Student: The binder covers a mostly helical surface of a bacterial MmcQ/YjbR family DNA-binding protein, where charged and nonpolar side chains lie together.

Target: MGYPWLDEYCTAKRGAVRDYKVEWDAVRYLLCDKMFAMRGTEKTGRAIITLKLLPEEGEFLRRQYADIIPGYYMNKQHWNSVYLDGAVPEDVLRGMVDKSYELLLASLTKQQRAQVTGE

Starting nanobody: QVQLVESGGGSVQAGGSLRLSCAASGSVSDIYIIGWYRQAPGKQRELVAAIDSFGPISYADFVKGRFTISRDNAKNTVYLQMNSLKPEDTAVYYCKAIVMDRSRPGGSEHYWGQGTQVTVSS

Predicted starting complex, target first:
Amino acid sequence: MGYPWLDEYCTAKRGAVRDYKVEWDAVRYLLCDKMFAMRGTEKTGRAIITLKLLPEEGEFLRRQYADIIPGYYMNKQHWNSVYLDGAVPEDVLRGMVDKSYELLLASLTKQQRAQVTGE
Amino acid sequence: QVQLVESGGGSVQAGGSLRLSCAASGSVSDIYIIGWYRQAPGKQRELVAAIDSFGPISYADFVKGRFTISRDNAKNTVYLQMNSLKPEDTAVYYCKAIVMDRSRPGGSEHYWGQGTQVTVSS
């Protein structure tokens, strides 16, 4: 079970920029030079997407879904990795992407947020 | 800031039902997780059920199948339907919300209601 919609969904977020980070062999999704998602592989070769959540929200979701683990290659307080060959429902993964983007949007300065929203 | 007001507690005989309500007000759009905890005399406060703002629900193992959490977004109210109540369910039940802290990026604030007593007699 895969998520063929994932790359397009992340890239379509308002203001999102997609790049490839050679040093990490990973695709990043950025808003105002800050990352809200990263697609790569973990140590055993399984594909993952790593997303930012409030720590309590990450813990909540990891309790419910075995295929959500503490963030690989990143600080584990806010970052969570999802196995892309796993069983996390599509609507849950979509919601996690949305939450990661919203958390990053909320962290922007007034000026940056206005640039993204067109205000 | 978020205010939480619980209602629906009371006394019931074993096997009975109660429905708890938690009405949220204030910065409700910033609530990420809302749910119910309980504390029996001499015990630590423990999770009963919680719902994430985008839908996922968590139940503690001891209540699965007997209790149902639900949310009415139009009323900003979370419910706990408690069926097949047992004397060991006797506790003070608290509503808790985890809210985004807009002044600290990546931070959160925790809000508790004042609690509502549930008493189940055998």
């Amino acid at each position: 079970m895969g998520y063929p919609w994932l790359d397009e969904y992340c890239t379509a977020k308002r203001g999102a920029v997609r790049d490839y980070k050679v040093e990490w062999d990973a695709v990043r999704y950025l808003l105002c030079d800050k990352m809200f998602a990263m697609r790569g592989t973990e140590k055993t070769g399984r594909a993952i997407i790593t997303l930012k959540l409030l720590p309590e929200e990450g813990e909540f979701l990891r309790r419910q879904y075995a295929d959500i683990i503490p963030g690989y290659y990143m600080n584990k307080q806010h970052w969570n990795s999802v196995y892309l060959d796993g069983a996390v429902p599509e609507d849950v993964l979509r919601g996690m992407v949305d939450k990661s983007y919203e958390l990053l949007l909320a962290s922007l300065t007034k000026q940056q947020r206005a640039q993204v929203t067109g205000e | 800031q978020v205010q939480l007001v619980e209602s629906g507690g009371g006394s019931v005989q074993a096997g009975g039902s109660l429905r708890l309500s938690c009405a949220a007000s204030g910065s409700v759009s910033d609530i990420y997780i809302i749910g119910w905890y309980r504390q029996a005399p001499g015990k630590q406060r423990e999770l009963v059920a919680a719902i994430d703002s985008f839908g996922p629900i968590s139940y503690a193992d001891f209540v699965k199948g007997r209790f149902t959490i639900s949310r009415d977004n139009a009323k900003n109210t979370v419910y706990l339907q408690m069926n097949s109540l047992k004397p060991e369910d006797t506790a003070v039940y608290y509503c808790k919300a985890i809210v985004m802290d807009r002044s600290r990026p990546g931070g959160s604030e925790h809000y508790w209601g004042q609690g509502t007593q549930v008493t189940v007699s055998s």

Tutor: All structures and binding changes here are a model's predictions, not observations. Each candidate is built on and compared with the reference, the best design so far.

Student: Is p.Ile33Lys, in the binder's CDR1, a neutral change for binding?

Tutor: No, it's predicted to be very detrimental. Ile33 rests against target Glu56, Glu57 and Phe60. The lysine candidate cannot be placed reliably, so a need for nonpolar contact is only an inference.

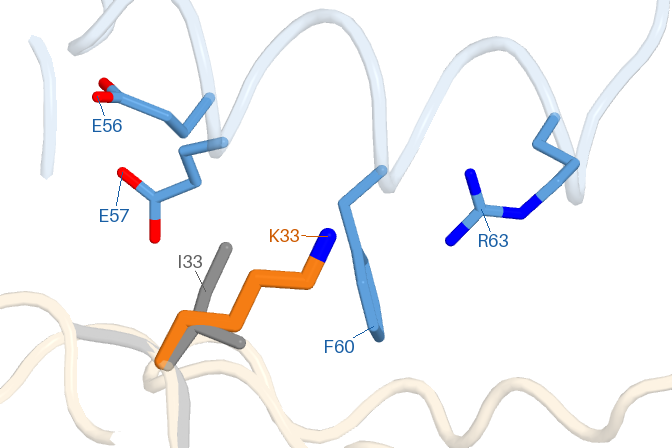
p.Ile33Lys overlaid on the earlier pose, with the old side chain gray, the new orange, and target Glu56, Glu57, Phe60 and Arg63 blue. Each close-up shows one of several predicted models, with close polar atoms joined by dashes; the discussion ignores those that don't recur across predictions.

Student: Should p.Ile98Thr, in CDR3, bind worse than the reference?

Tutor: Yes, it's expected to. Threonine keeps the contact with target Glu56 and adds a hydrogen bond, while binder Lys96 gains a salt bridge there. However, binder Ser108 and Gly106 lose their hydrogen bonds to target Glu56 and His78, respectively, which may cost more.

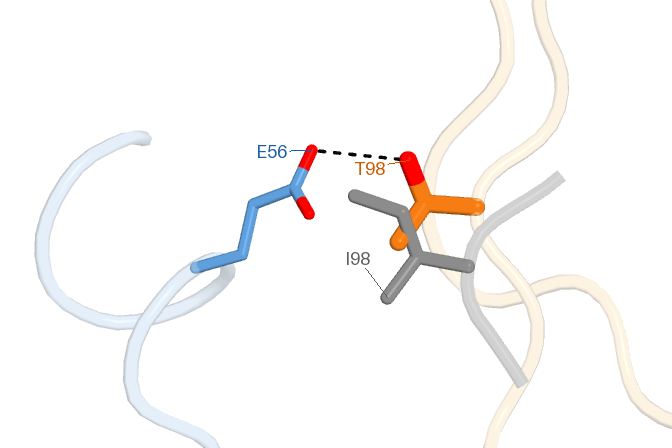
p.Ile98Thr beside target Glu56.

Student: True or false: p.Ser108Asn, in CDR3, weakens binding.

Tutor: True, predicted binding becomes far weaker. Serine hydrogen-bonds to target Glu56. Asparagine may fit poorly, but there is no dependable structure to show why.

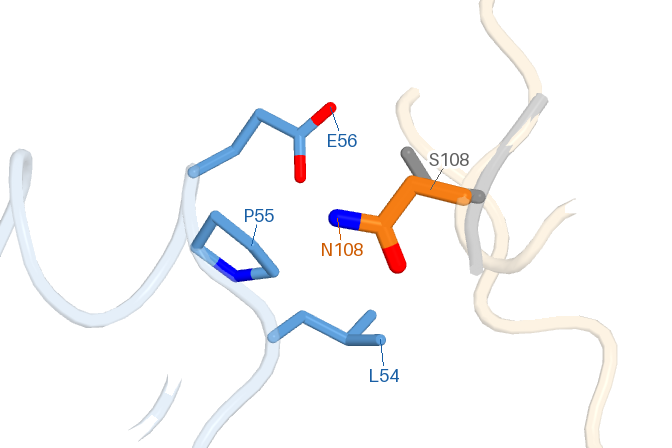
p.Ser108Asn overlaid on the earlier pose, near target Leu54, Pro55 and Glu56.

Student: Pick the word for p.Asp52Leu, in CDR2: stronger or weaker?

Tutor: Stronger in the model, so it becomes the reference. Aspartate puts a negative charge beside target Glu57. Leucine still touches target Glu57 and Phe60 and also reaches Leu61, probably replacing repulsion with nonpolar packing.

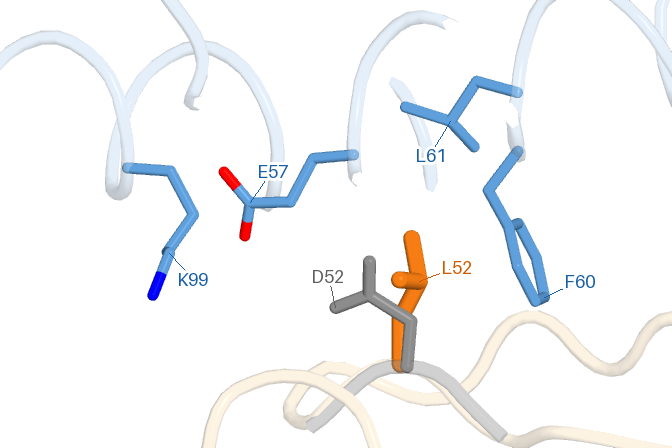
p.Asp52Leu among target Glu57, Phe60, Leu61 and Lys99.

Student: Label p.Ser108Tyr as gain, loss or neutral.

Tutor: A predicted loss. Tyrosine leans on target Leu54 but gives up serine's hydrogen bond to Glu56, apparently a poor exchange.

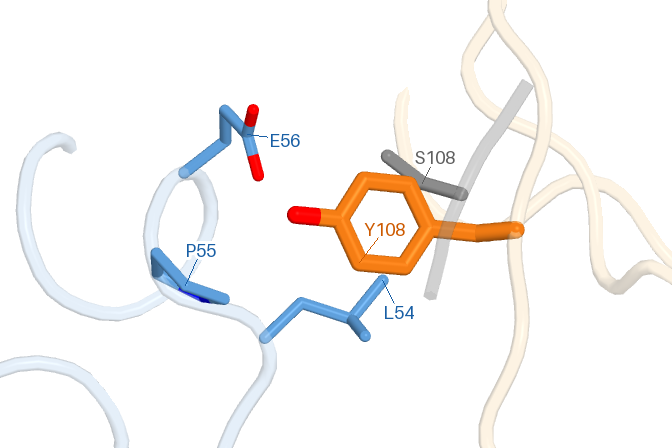
p.Ser108Tyr near target Leu54, Pro55 and Glu56.

Student: Is p.Gly107Ser, in CDR3, neutral?

Tutor: No, it's computed to be highly beneficial and is carried forward. Either residue only grazes target Leu54, so direct contact doesn't explain it. Serine may restrict the loop's flexibility. Elsewhere, binder Ser53 regains a hydrogen bond to target Lys99, and binder Met100 meets target Ala106.

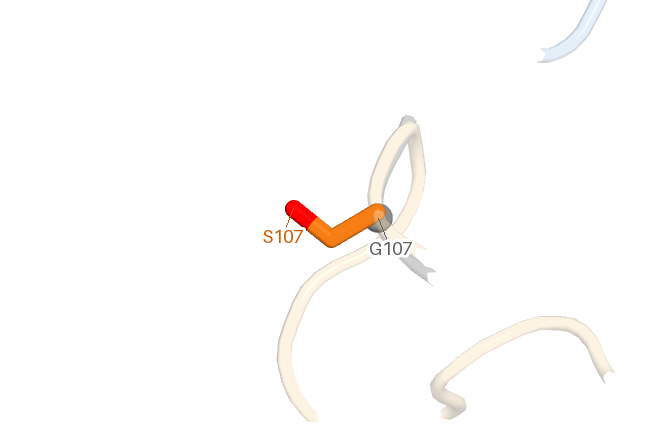
p.Gly107Ser, with no target residue close enough to draw.

Student: In deciding what to keep, should we expect p.Ile57Arg, in CDR2, to bind worse?

Tutor: No, it's predicted to roughly match the reference, which stays. Isoleucine skims target Phe60 and Gln64. Arginine hydrogen-bonds to that glutamine through the backbone, so its charged side chain seems to add little.

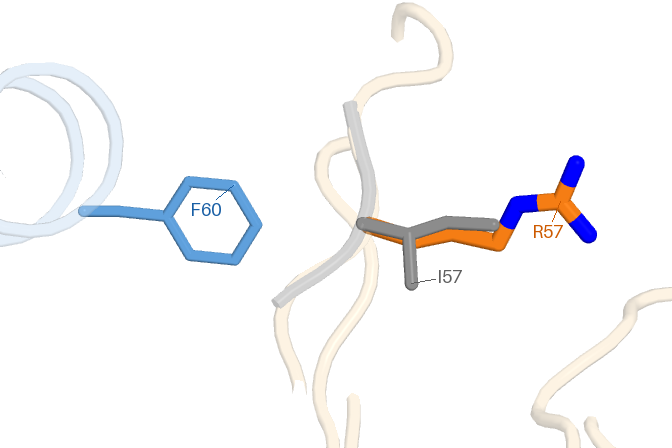
p.Ile57Arg beside target Phe60.

Student: True or false: p.Tyr32Ala, in CDR1, makes a weaker binder.

Tutor: False, modelled binding strengthens, and this becomes the reference. Tyrosine touches target Leu54, Glu57 and Lys99, whereas alanine keeps only Glu57. Removing the ring may let its neighbours settle, since binder Ile33 now meets target Phe60 and binder Met100 shifts to target Leu103.

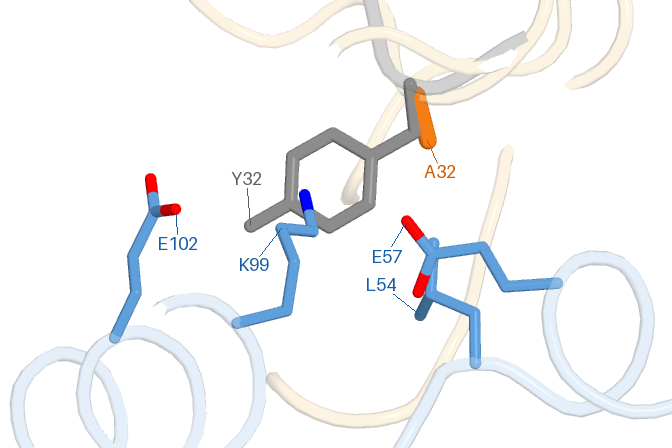
p.Tyr32Ala among target Leu54, Glu57, Lys99 and Glu102.

Student: Stronger or weaker for p.Met100His, in CDR3?

Tutor: Neither; the prediction is about equal, so methionine stays. Histidine keeps the contact with target Leu103 and adds Leu54, without evident benefit.

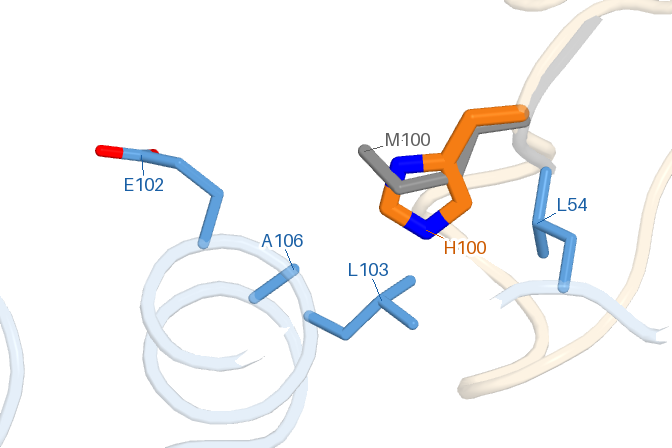
p.Met100His near target Leu54, Glu102, Leu103 and Ala106.

Student: Is p.Ile51Gln, in CDR2, a gain, a loss or neutral?

Tutor: Neutral in the model, and it isn't kept. Both side chains hardly reach target Phe60, which probably explains why polarity matters little here.

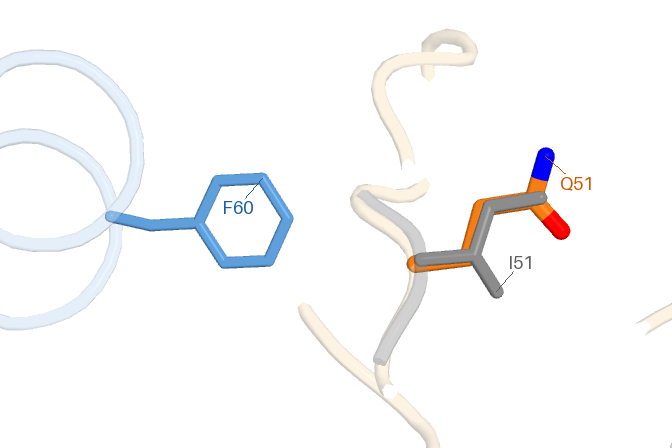
p.Ile51Gln beside target Phe60.

Student: Is p.Met100Arg neutral as far as binding goes?

Tutor: Yes, it's predicted to be, and the reference stands. Arginine leaves target Leu103 for Leu54 and forms a salt bridge with Glu57. It also approaches the target's positive Lys99, so attraction and repulsion may cancel.

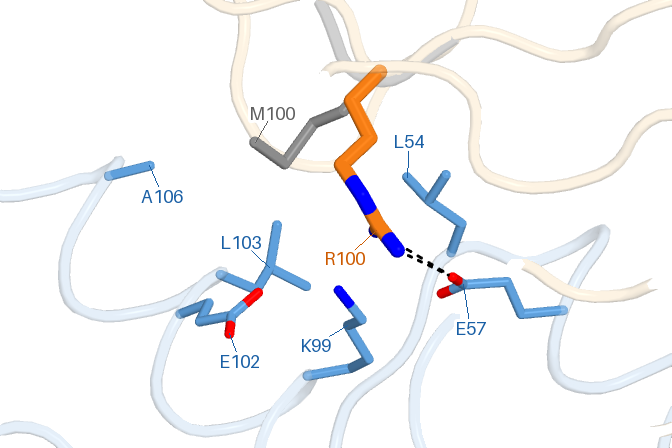
p.Met100Arg among target Leu54, Glu57, Lys99 and Leu103.

Student: Should p.Gly106Pro, in CDR3, bind worse than the reference?

Tutor: No, it's expected to bind about the same, so glycine stays. Proline trades the backbone hydrogen bond to target His78 for packing against target Leu103, Ala106 and Ser107, seemingly an even exchange.

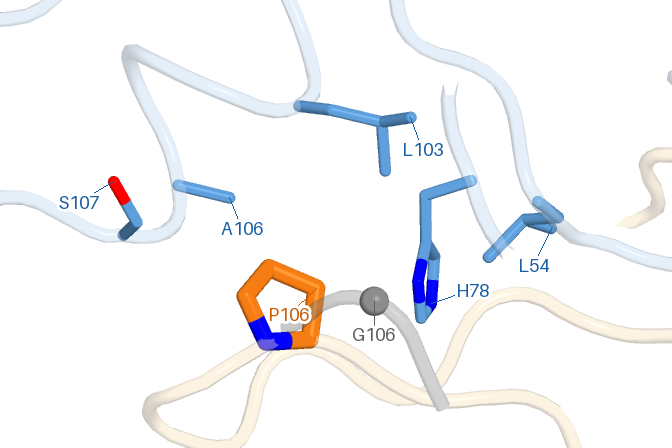
p.Gly106Pro near target His78, Leu103, Ala106 and Ser107.

Student: True or false: p.Pro56Lys, in CDR2, weakens binding.

Tutor: True, according to the prediction. Proline sits against the target's nonpolar Leu61 and Val92. Lysine instead lies along target Phe60, Gln64 and Tyr65, hydrogen-bonding to the last, while binder Ile57 loses a backbone hydrogen bond to target Gln64. Proline probably supplies both packing and a useful loop shape.

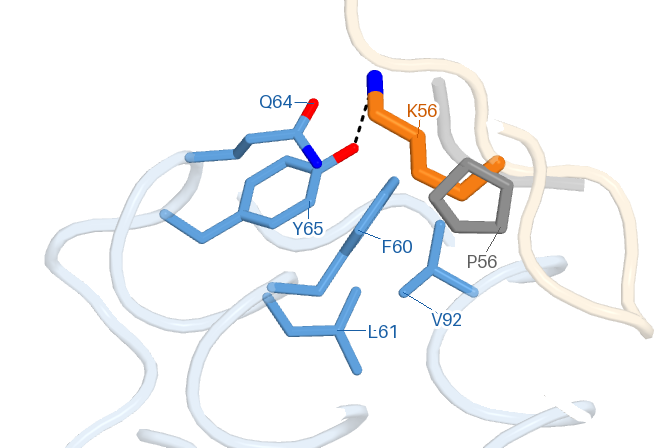
p.Pro56Lys among target Phe60, Leu61, Gln64, Tyr65 and Val92.

Student: On the current reference, is p.Ser108Asn stronger or weaker?

Tutor: Far weaker, as computed. Asparagine still hydrogen-bonds to target Glu56 and also touches Leu54, but binder His110 loses its packing against that glutamate, and binder Ile33 leaves target Phe60. The hydrogen bond alone seems insufficient; the larger side chain may displace its neighbours.

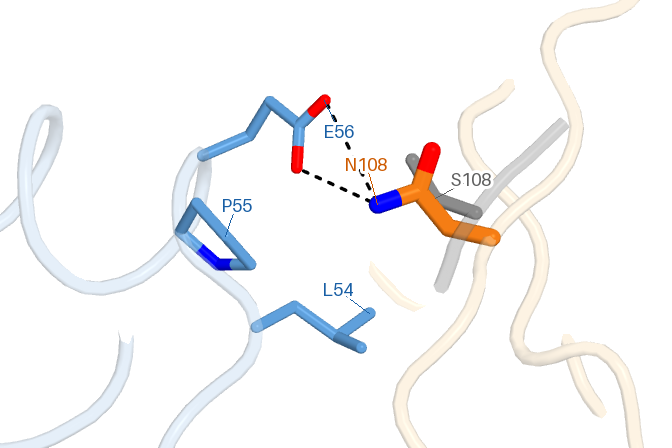
p.Ser108Asn beside target Leu54, Pro55 and Glu56.

Student: How would you label p.Ser107Thr: gain, loss or neutral?

Tutor: Neutral by prediction, so serine remains. Both only brush target Leu54. Both are also less flexible than glycine, which fits the idea that this position acts through loop shape.

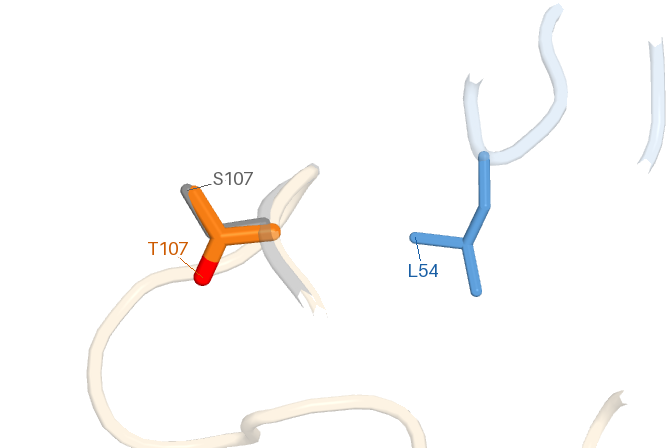
p.Ser107Thr near target Leu54.

Student: Is p.Leu52Phe a neutral change?

Tutor: No, it's modelled as detrimental. Phenylalanine touches target Glu57, Phe60 and Leu61 just as leucine does, and binder Leu47 and Ala50 even gain contact with target Phe60. The contacts don't explain the loss, though the rigid ring may fit less comfortably.

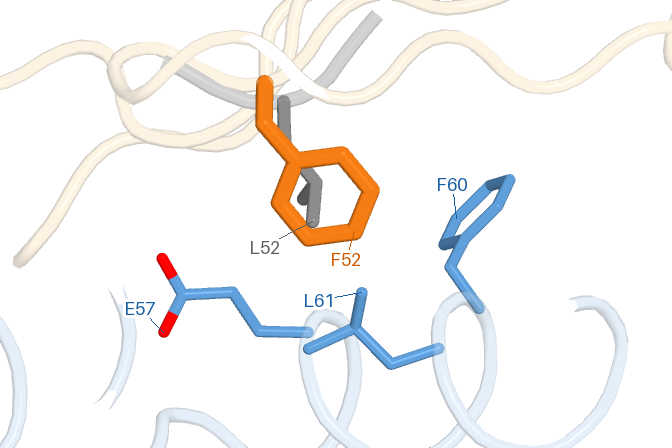
p.Leu52Phe against target Glu57, Phe60 and Leu61.

Student: Would p.Gly106Tyr bind worse than the reference?

Tutor: No, predicted binding is about the same, and it isn't adopted. Tyrosine preserves the backbone hydrogen bond to target His78 and adds packing there and against target Lys52, Leu103 and Ser107. Binder Pro105 loses touch with target Ala106, perhaps offsetting this.

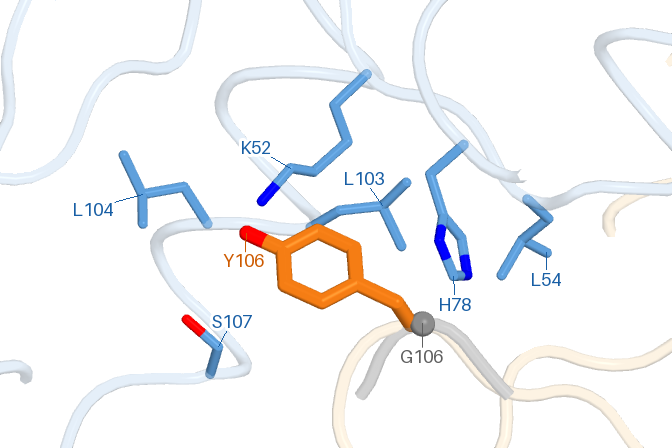
p.Gly106Tyr among target Lys52, His78, Leu103 and Ser107.

Student: True or false: p.Ser108Tyr weakens the current reference.

Tutor: True, and the predicted loss is large. Tyrosine presses against target Pro55 and Glu56 without serine's hydrogen bond. Binder Ile33 and His110 lose the same packing as with asparagine, again suggesting too much bulk.

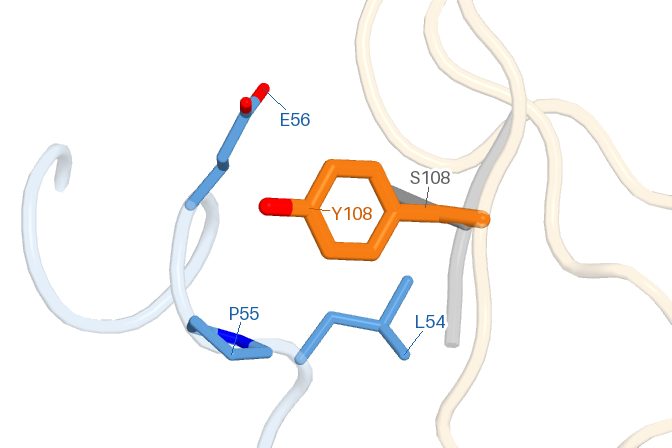
p.Ser108Tyr beside target Leu54, Pro55 and Glu56.

Student: Which design is best overall?

Tutor: The one carrying p.Tyr32Ala+p.Asp52Leu+p.Gly107Ser. It is predicted to bind far better than the start, with a confidently modelled interface.

Its sequence: QVQLVESGGGSVQAGGSLRLSCAASGSVSDIAIIGWYRQAPGKQRELVAAILSFGPISYADFVKGRFTISRDNAKNTVYLQMNSLKPEDTAVYYCKAIVMDRSRPGSSEHYWGQGTQVTVSS

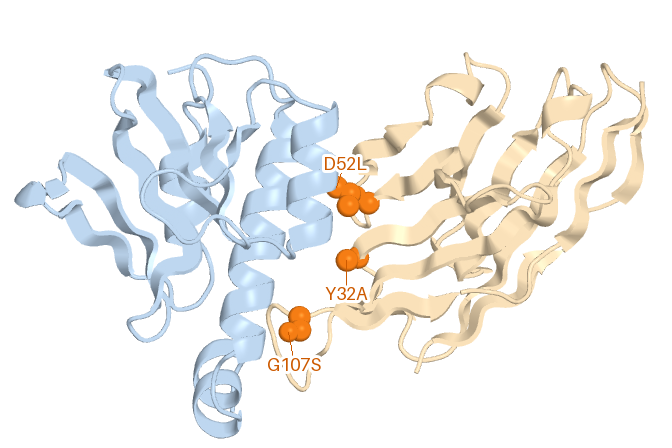
The final complex, with the target pale blue, the binder pale orange and the side chains that differ from the start as orange spheres.

Student: What does this target want from a binder?

Tutor: The predictions favor nonpolar cover for the target patch around Phe60, Leu61, Val92 and Met96, supplied by binder Ile33, Leu52, Phe54 and Pro56. They also favor a close fit around target Glu56, with packing from binder Ile98 and hydrogen bonds from binder Ser108 and His110. Of the residues tried at 108, small, polar serine does best.

Elsewhere on the binder, they favor alanine over tyrosine at 32, and serine or threonine over glycine at 107. Positions 51, 57, 100 and 106 tolerate the changes tried, but added contacts there bring no clear predicted gain. The choices they disfavor are lysine at 33 or 56, aspartate or phenylalanine at 52, threonine at 98, and larger side chains at 108.